# Substitutions in an antibody Fv directed at ketohydroxyglutarate aldolase

Target, ketohydroxyglutarate aldolase from Mycobacteriales (possibly a single domain): MPDITLTVADDHLANIAAVADAARAAGMRVDQVLDQVGVICGSASDDCASTLRDLDGVDAVEAAATFRLPPPDSRVQ

Starting antibody Fv: VH: QVQLVQSGAEVKKPGSSVKVSCKASGYNFLLNIINWVRQAPGQGLEWMGRIIVIRDRTDYNGKFKGRVTITADKSTSTAYMELSSLRSEDTAVYYCARSDDDYYYLDYWGQGTLVTVSS VL: DIVMTQTPLSLPVTPGEPASISCRSSKSVENSNGYNNFYWYLQKPGQSPQLLIYQISKLFSGVPDRFSGSGSGTDFTLKISRVEAEDVGVYYCAQYLGARITFGGGTKVEIK

Backbone model:
């Protein structure tokens, strides 16, 4: 299952635990909840990722950022 | 290894602005928080503000409200702090520092940037 | 605003002897989840600050166990059981509340 990052909507940040619970119920393996950053990190199948995009309180579902040291500059998630 | 490398020292005139850069490496810049802290000569540490990079969300010390702008460039993994309407009391060393999301401590600090405001 | 008051401002010490630094906050450092976001930092001469202690009493990675932190409510103490020459510098207490960080005024520890 590919690694993904959920960006939590501003109006759901105070209740990020509930968003994480909903993500788990949808089939996401939740590895970390970053309270201040407002991100839920983990892994999900492509089918699960589509469902996660539609969850209340989820602004974005993206493939986990690949940290790349010089030379190439890549998009960070 | 985590590094925060800041831009070089600057000499500025009163009324102008300064923009200090902080280039991050060795960690996921997007999923982290950058703080700015200054220290006037012979004085203590003063927190200026922070940016939550992925959200482009800033929080500022009210003492600096309206004069400080903190931004980030995700493509270069670089945070910026701009201080406007400079005064002589803004002469200080300016640090960037990464904060932990779990415990909120400042674990890695840049080397500091001296900004001197003089006529 | 939260005020952090450190005493003493200057602390001359003899190597091998204990040292103690006090910090008082104007407001409780406990957050809504019951965590005490209270810290000690050291700035050695010519260096950037470095973290020593978080959550009142937890040693950060690589910090020698001669350092200890204690306290509750608004009163906090940093102790060095036996001061070494490398321990000189300015010690700052700090707290984190409401997305803000506040530092104490600092305590300069120096060898007498």
């Amino acid at each position: 299952m590919p690694d993904i990052t959920l960006t939590v909507a501003d109006d759901h940040l105070a209740n990020i635990a509930a968003v994480a619970d909903a993500a788990r119920a949808a089939g996401m393996r939740v590895d970390q909840v970053l309270d201040q950053v407002g991100v839920i990190c983990g892994s999900a199948s492509d089918d699960c990722a589509s469902t996660l995009r539609d969850l209340d309180g989820v602004d974005a579902v993206e493939a986990a950022a690949t940290f790349r040291l010089p030379p190439p500059d890549s998009r960070v998630q | 290894q985590v590094q925060l490398v800041q831009s070089g020292a600057e000499v500025k005139k009163p009324g102008s602005s300064v923009k200090v850069s902080c280039k991050a490496s060795g960690y996921n810049f997007l999923l982290n928080i950058i703080n700015w802290v200054r220290q006037a000569p012979g004085q203590g540490l003063e927190w200026m503000g922070r940016i939550i990079v992925i959200r482009d969300r800033t929080d500022y010390n009210g003492k600096f409200k309206g004069r400080v702008t903190i931004t980030a460039d995700k493509s270069t993994s670089t945070a910026y702090m701009e201080l406007s309407s400079l005064r002589s009391e803004d002469t200080a060393v300016y640090y960037c520092a990464r904060s932990d999301d779990d415990y909120y401590y400042l674990d890695y600090w840049g080397q500091g940037t001296l900004v001197t405001v003089s006529s | 605003d939260i005020v952090m008051t450190q005493t003493p401002l200057s602390l001359p010490v003899t190597p091998g002897e204990p040292a103690s630094i006090s910090c008082r906050s104007s407001k409780s450092v406990e957050n809504s989840n019951g965590y005490n976001n209270f810290y000690w930092y050291l700035q050695k001469p010519g260096q950037s600050p470095q973290l020593l202690i978080y959550q009142i009493s937890k040693l950060f990675s690589g910090v020698p166990d001669r350092f200890s932190g204690s306290g509750s409510g608004t009163d906090f103490t940093l102790k060095i059981s036996r001061v070494e020459a490398e321990d000189v510098g300015v010690y700052y207490c700090a707290q984190y509340l409401g997305a803000r960080i506040t530092f104490g005024g600092g305590t300069k520890v120096e060898i007498k």

The site centred on target residues L34 to V39, where a strand, a short loop and a second strand present hydrophobic side chains alongside polar D35 and Q36. Heavy L31, I33, I52 and I54 covered the hydrophobic part. Heavy R50 and light Y96 hydrogen-bonded to target Q36, and heavy Y104 lay against it. Heavy D101 hydrogen-bonded to the loop's backbone, while heavy R55 reached target D10.

All structures and changes in binding described here came from computation, not experiment. Residues are numbered sequentially along each chain, without an antibody numbering scheme, and those labelled heavy or light belong to the Fv. The starting design served as the first lead.

## 1. Heavy R55N/D101N

Predicted affinity fell with heavy R55N/D101N. In the current lead, heavy R55 formed a salt bridge with target D10, hydrogen-bonded to the backbone of target V8 and G38, and rested against target L13 and V37. Heavy D101 bonded to the backbone of target D35, Q36 and V37. Asparagine lacks arginine's reach and charge, and probably accepts backbone hydrogen bonds less well than aspartate. The mutant could not be placed reliably, and either substitution might have been responsible.

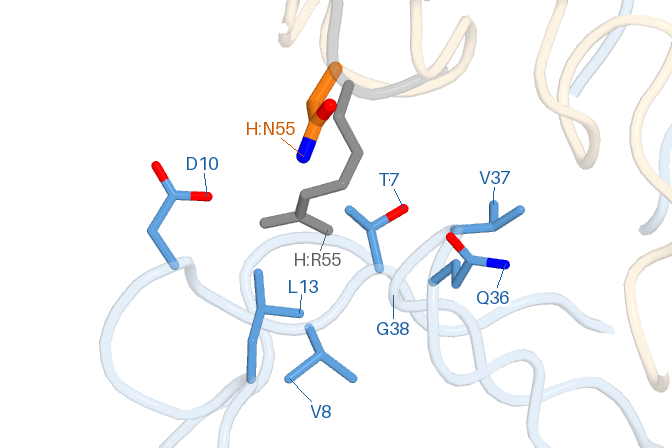
Heavy R55N overlaid on the earlier pose near target V8, D10 and G38, with the old side chain gray, the new one orange and target residues blue. Only one of the repeated predictions is pictured each time, with dashes for its possible hydrogen bonds; a bond that most other predictions lack is treated as absent in the text.

## 2. Heavy N32Y

Heavy N32Y left predicted affinity essentially unchanged. Neither asparagine nor tyrosine made a lasting contact from this CDR-H1 position, so the ring added no evident interface. The pose moved and light Y96 lost its hydrogen bond to target Q36, an early suggestion that this bond mattered little. The substitution was not kept.

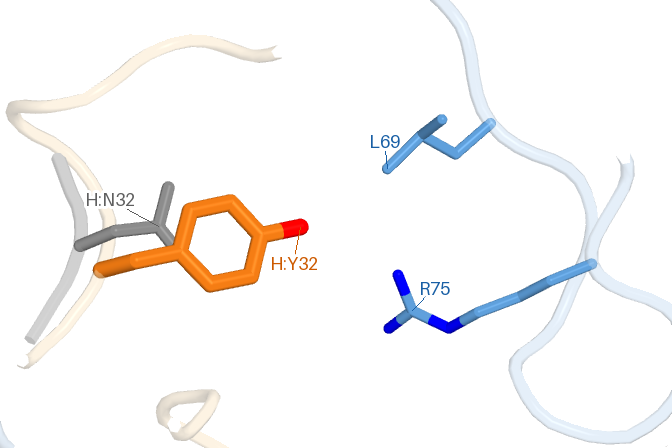
Heavy N32Y near target L69 and R75, with the old binder overlaid on the new pose.

## 3. Heavy R55D/D101S

The mutant heavy R55D/D101S fell below the current lead in predicted affinity. No dependable pose emerged, but the old contacts suggested why. Aspartate at heavy 55 would bring a negative charge toward target D10, and serine at heavy 101 would offer the loop backbone only a short, neutral hydroxyl. The two effects could not be separated.

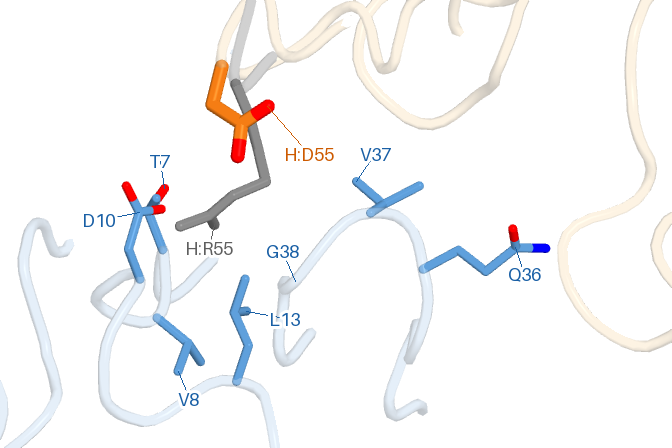
Heavy R55D overlaid on the earlier pose near target V8, D10 and L13.

## 4. Heavy L30M with light Y96F

Combining heavy L30M with light Y96F made little difference to predicted affinity, and the current lead stayed. Methionine, like leucine, found no steady partner at heavy 30. Phenylalanine lacked the hydroxyl through which light Y96 had bonded to target Q36, and only grazed that residue in a shifted pose. The hydroxyl again appeared dispensable.

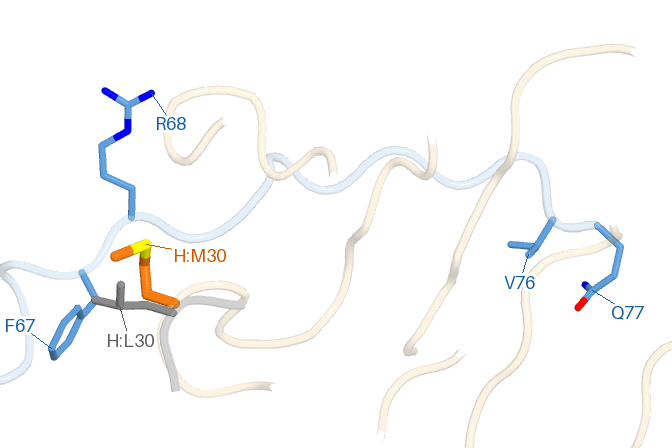
Heavy L30M near target F67, R68, V76 and Q77.

## 5. Heavy I52L/I54V

Heavy I52L/I54V lowered predicted affinity. In CDR-H2, heavy I52 had lain against target V37 and heavy I54 against target V39, whereas the mutant's placement was uncertain. Both substitutions preserved hydrophobicity, but leucine branches at a different carbon and valine is shorter. The patch therefore seemed sensitive to shape at one or both positions.

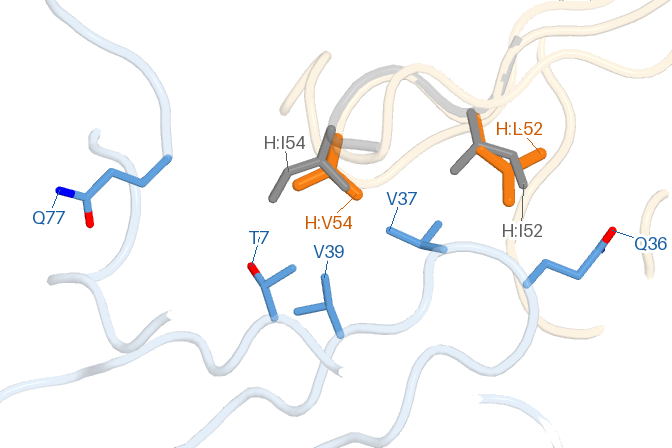
Heavy I52L/I54V overlaid on the earlier pose near target V37 and V39.

## 6. Heavy L30R/Y104S

With heavy L30R/Y104S, predicted affinity rose sharply. Leucine at heavy 30 had made no steady contact, but the long, positively charged arginine formed a salt bridge with target E62. In CDR-H3, serine replaced the tyrosine's packing against target Q36 with a hydrogen bond. The pose adjusted, and heavy D101 gained a backbone hydrogen bond to target Q36. Both the new charge pair and a better fit around the glutamine may have contributed. This mutant became the current lead.

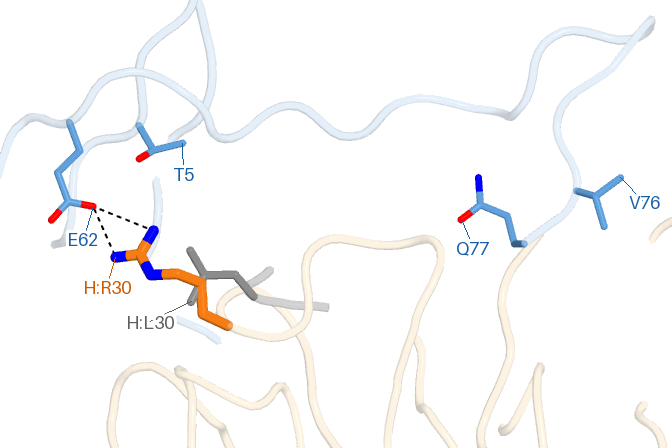
Heavy L30R near target T5 and E62.

## 7. Heavy R30N with light Y96T

Predicted affinity dropped when heavy R30N was paired with light Y96T. The short, neutral asparagine lost the salt bridge to target E62, and threonine lost the hydrogen bond to target Q36. Extra packing of heavy D101 against target D35 and V37 in the shifted pose did not compensate. Since light Y96F had been tolerated, the salt bridge was the likelier cause, although losing the aromatic ring might also have mattered.

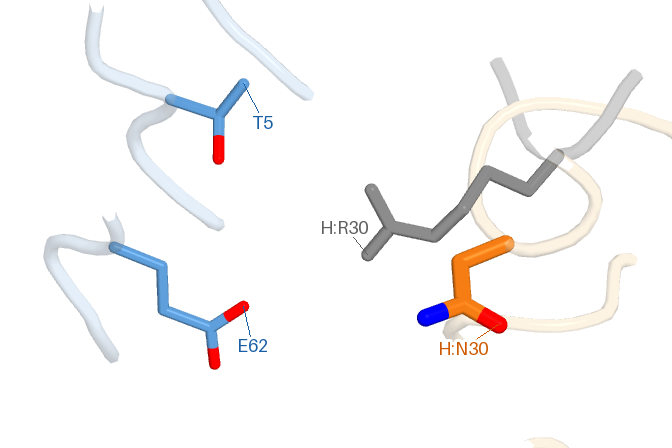
Heavy R30N near target T5 and E62.

## 8. Heavy I33A/D101T

Heavy I33A/D101T produced a large fall in predicted affinity and left the binding orientation unresolved. Heavy I33 had covered target Q36 and V37, while heavy D101 had met the same loop through both packing and hydrogen bonds. Alanine would remove much of that cover, and threonine cannot reproduce a carboxylate. The pair plausibly undermined the centre of the interface.

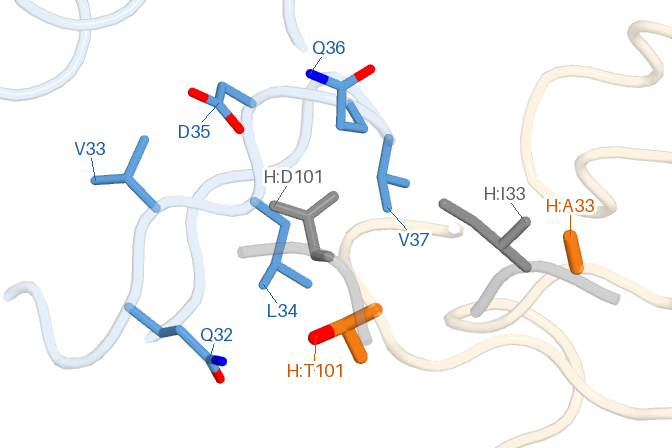
Heavy I33A/D101T beside target residues Q32 to V37.

## 9. Heavy I52L/D101W

Predicted affinity also fell steeply for heavy I52L/D101W, and no credible complex was obtained. Tryptophan would put a bulky ring where aspartate had bonded to the target backbone, and leucine would alter the fit against target V37. Asparagine, serine, threonine and tryptophan at heavy 101 had all accompanied losses. That pattern pointed to a need for the carboxylate, though each had come with a second substitution.

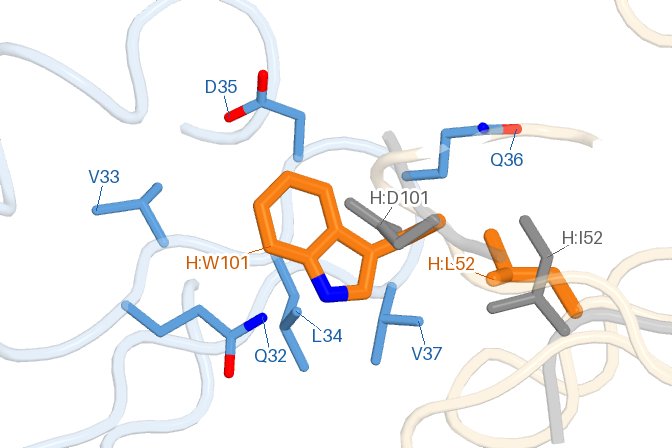
Heavy I52L/D101W overlaid on the earlier pose near target L34, D35, Q36 and V37.

## 10. Heavy S99M with light N33K

Heavy S99M together with light N33K raised predicted affinity. Neither original residue had touched the target consistently. The lysine in CDR-L1 formed a salt bridge with target D35, the methionine brushed target Q36, and a change of pose brought heavy I54 against target V37. The charge pair offered the simplest explanation, but its contribution was not isolated. Both substitutions were carried forward.

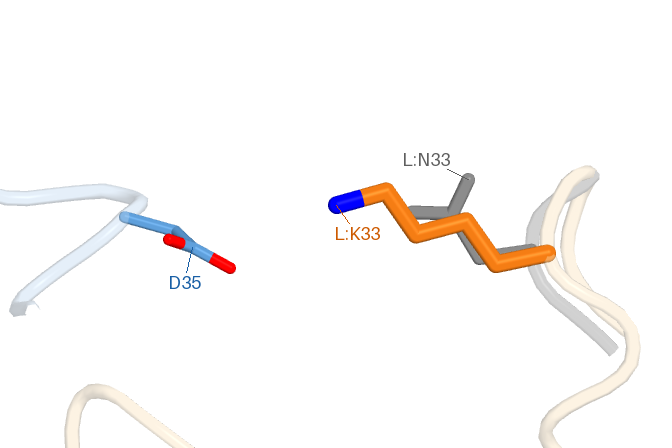
Light N33K near target D35, with the old binder overlaid on the new pose.

## 11. Light Y96H

Predicted affinity held about level with light Y96H, which was not adopted. Histidine did not maintain the tyrosine's hydrogen bond to target Q36, and heavy I54 lost its contact with target V37. This single substitution gave the clearest evidence that the light-chain bond was expendable, perhaps because the heavy chain already supplied polar partners for the glutamine.

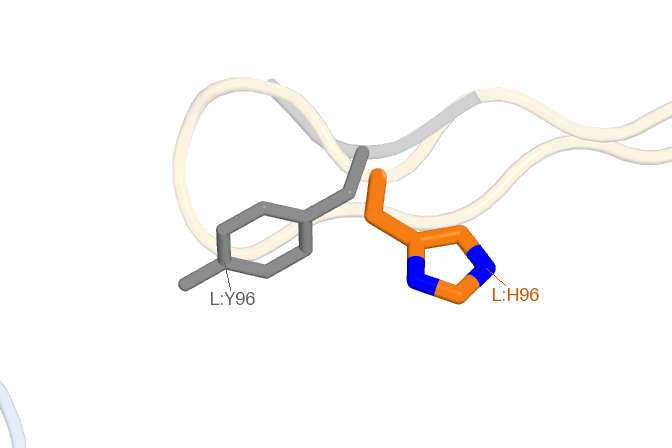
Light Y96H, with the old binder overlaid on the new pose and no target residue close enough to draw.

## 12. Heavy N28A

The single substitution heavy N28A gave a rise in predicted affinity. Asparagine had only skimmed target F67. With alanine, the pose shifted, the backbone of heavy 28 hydrogen-bonded to that of target T66, and heavy Y27 settled against target L69. A methyl side chain cannot form hydrogen bonds, so the benefit probably came from letting CDR-H1 fit more closely against this target loop. The mutant became the current lead.

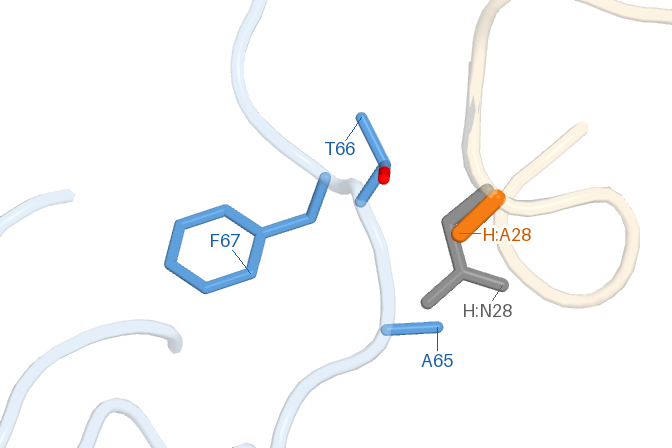
Heavy N28A near target A65, T66 and F67, with the old binder overlaid on the new pose.

## 13. Heavy I52Q/I54Y

Heavy I52Q/I54Y brought predicted affinity down substantially. The polar glutamine made only glancing contact with target Q36 and V37, where isoleucine had packed against the valine. Tyrosine kept the contact with target V39 and both touched and hydrogen-bonded to target T7, but gave up target V37. The pose moved, breaking the bond between heavy A28 and target T66. A new hydrogen bond apparently could not make up for poorer hydrophobic fit.

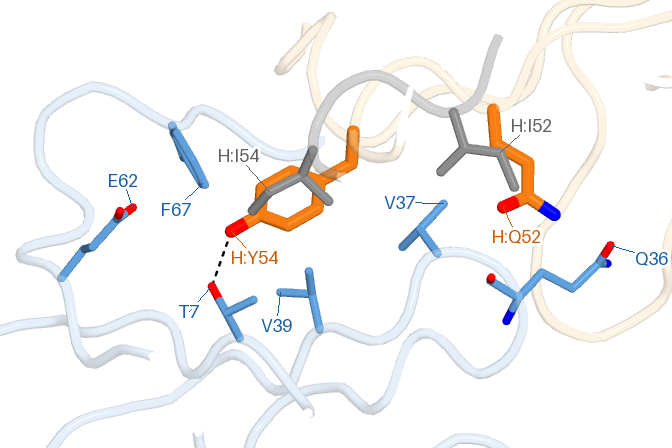
Heavy I52Q/I54Y near target T7, Q36, V37 and V39.

## 14. Heavy I33M/D102G

Heavy I33M/D102G had no appreciable effect on predicted affinity and was set aside. Methionine retained the isoleucine's contact with target Q36 but not V37, and glycine removed the aspartate's marginal contact with target V33. In the shifted pose, heavy D101 traded packing on target D35 for V37, and light Y96 leaned against target Q36. The contacts of heavy Y27 with target L69 and heavy A28 with target T66 disappeared. Gains and losses may have roughly cancelled.

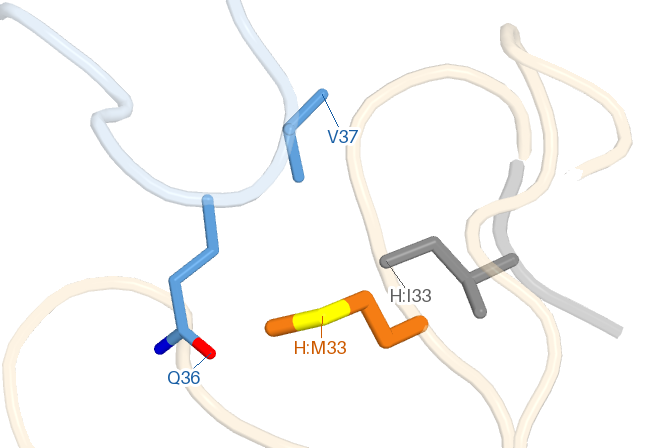
Heavy I33M near target Q36 and V37.

## 15. Heavy R55V/M99Y

A pronounced fall in predicted affinity followed heavy R55V/M99Y, and the mutant had no well-defined pose. Valine could replace neither the salt bridge from heavy R55 to target D10 nor its hydrogen bonds to the backbone of target V8, V37 and G38. Heavy M99 had been only lightly in touch with target Q36, although tyrosine there might have crowded the loop. Losing the arginine was the more probable cause, consistent with mutants 1 and 3.

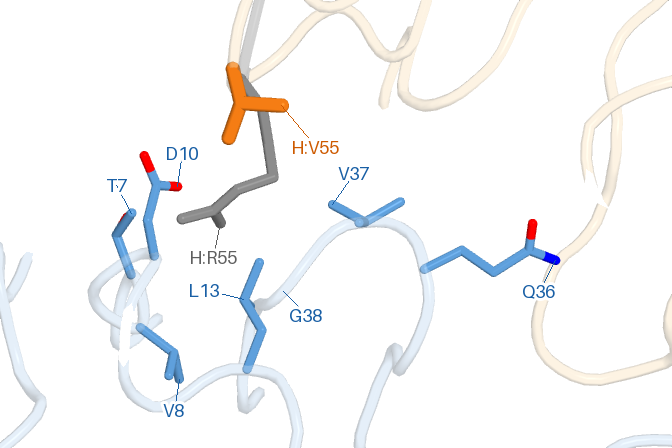
Heavy R55V overlaid on the earlier pose near target V8, D10, V37 and G38.

## 16. Heavy G26P with light Y35R

Heavy G26P with light Y35R left predicted affinity about where it was, and neither was kept. Proline just reached target F67, whereas glycine had made no steady contact. At light 35, neither tyrosine nor arginine engaged the target, so the added charge had no evident partner. The bond between heavy A28 and target T66 was lost without a clear penalty, as in mutant 14, suggesting that it did not by itself explain the benefit of alanine.

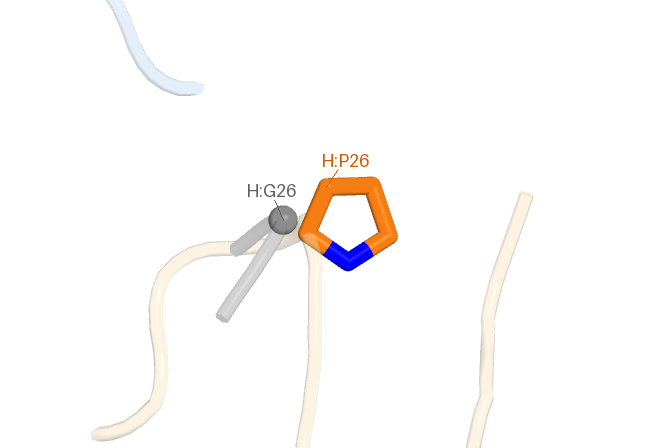
Heavy G26P, with no target residue close enough to draw.

## The final design and the target's preferences

The best design was mutant 12, carrying heavy N28A/L30R/S99M/Y104S and light N33K: VH: QVQLVQSGAEVKKPGSSVKVSCKASGYAFRLNIINWVRQAPGQGLEWMGRIIVIRDRTDYNGKFKGRVTITADKSTSTAYMELSSLRSEDTAVYYCARMDDDYSYLDYWGQGTLVTVSS VL: DIVMTQTPLSLPVTPGEPASISCRSSKSVENSKGYNNFYWYLQKPGQSPQLLIYQISKLFSGVPDRFSGSGSGTDFTLKISRVEAEDVGVYYCAQYLGARITFGGGTKVEIK

Its predicted affinity was far above that of the starting Fv, and its interface was modelled with confidence. Heavy R30 also hydrogen-bonded to target T5, and heavy Y27 and L31 lay against target F67. The salt bridge from light K33 to target D35 was not among the final contacts, leaving its role uncertain.

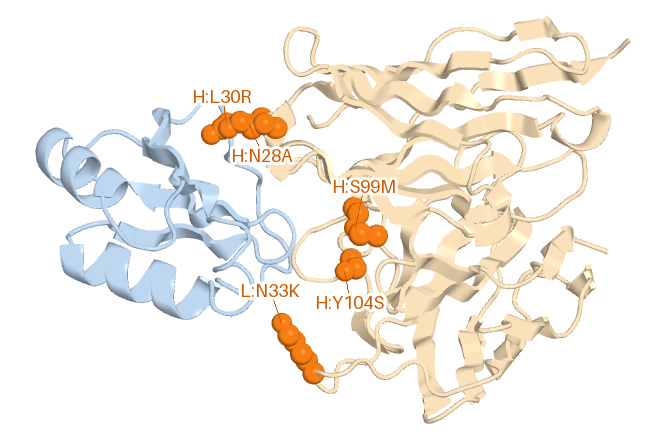
The final complex, with the target pale blue, the binder pale orange and side chains that differ from the start shown as orange spheres.

The predictions favored an interface built around target L34 to V39. Aspartate at heavy 101 suited the loop backbone, while heavy R50 and a small polar residue at heavy 104 met target Q36. Target L34, V37 and V39 were best covered by aliphatic side chains: leucine at heavy 31 and isoleucine at heavy 33, 52 and 54, with methionine tolerated at heavy 33. Around this core, the predictions favored arginines at heavy 55 and 30, facing target D10 and E62, and alanine at heavy 28 beside target T66. Light 96 tolerated phenylalanine or histidine.

The changes to avoid were replacing heavy R55, D101 or R30, reshaping the isoleucine pair at heavy 52 and 54, and possibly shrinking heavy I33. These warnings all rested on double substitutions, so the cost at each individual position remained an inference.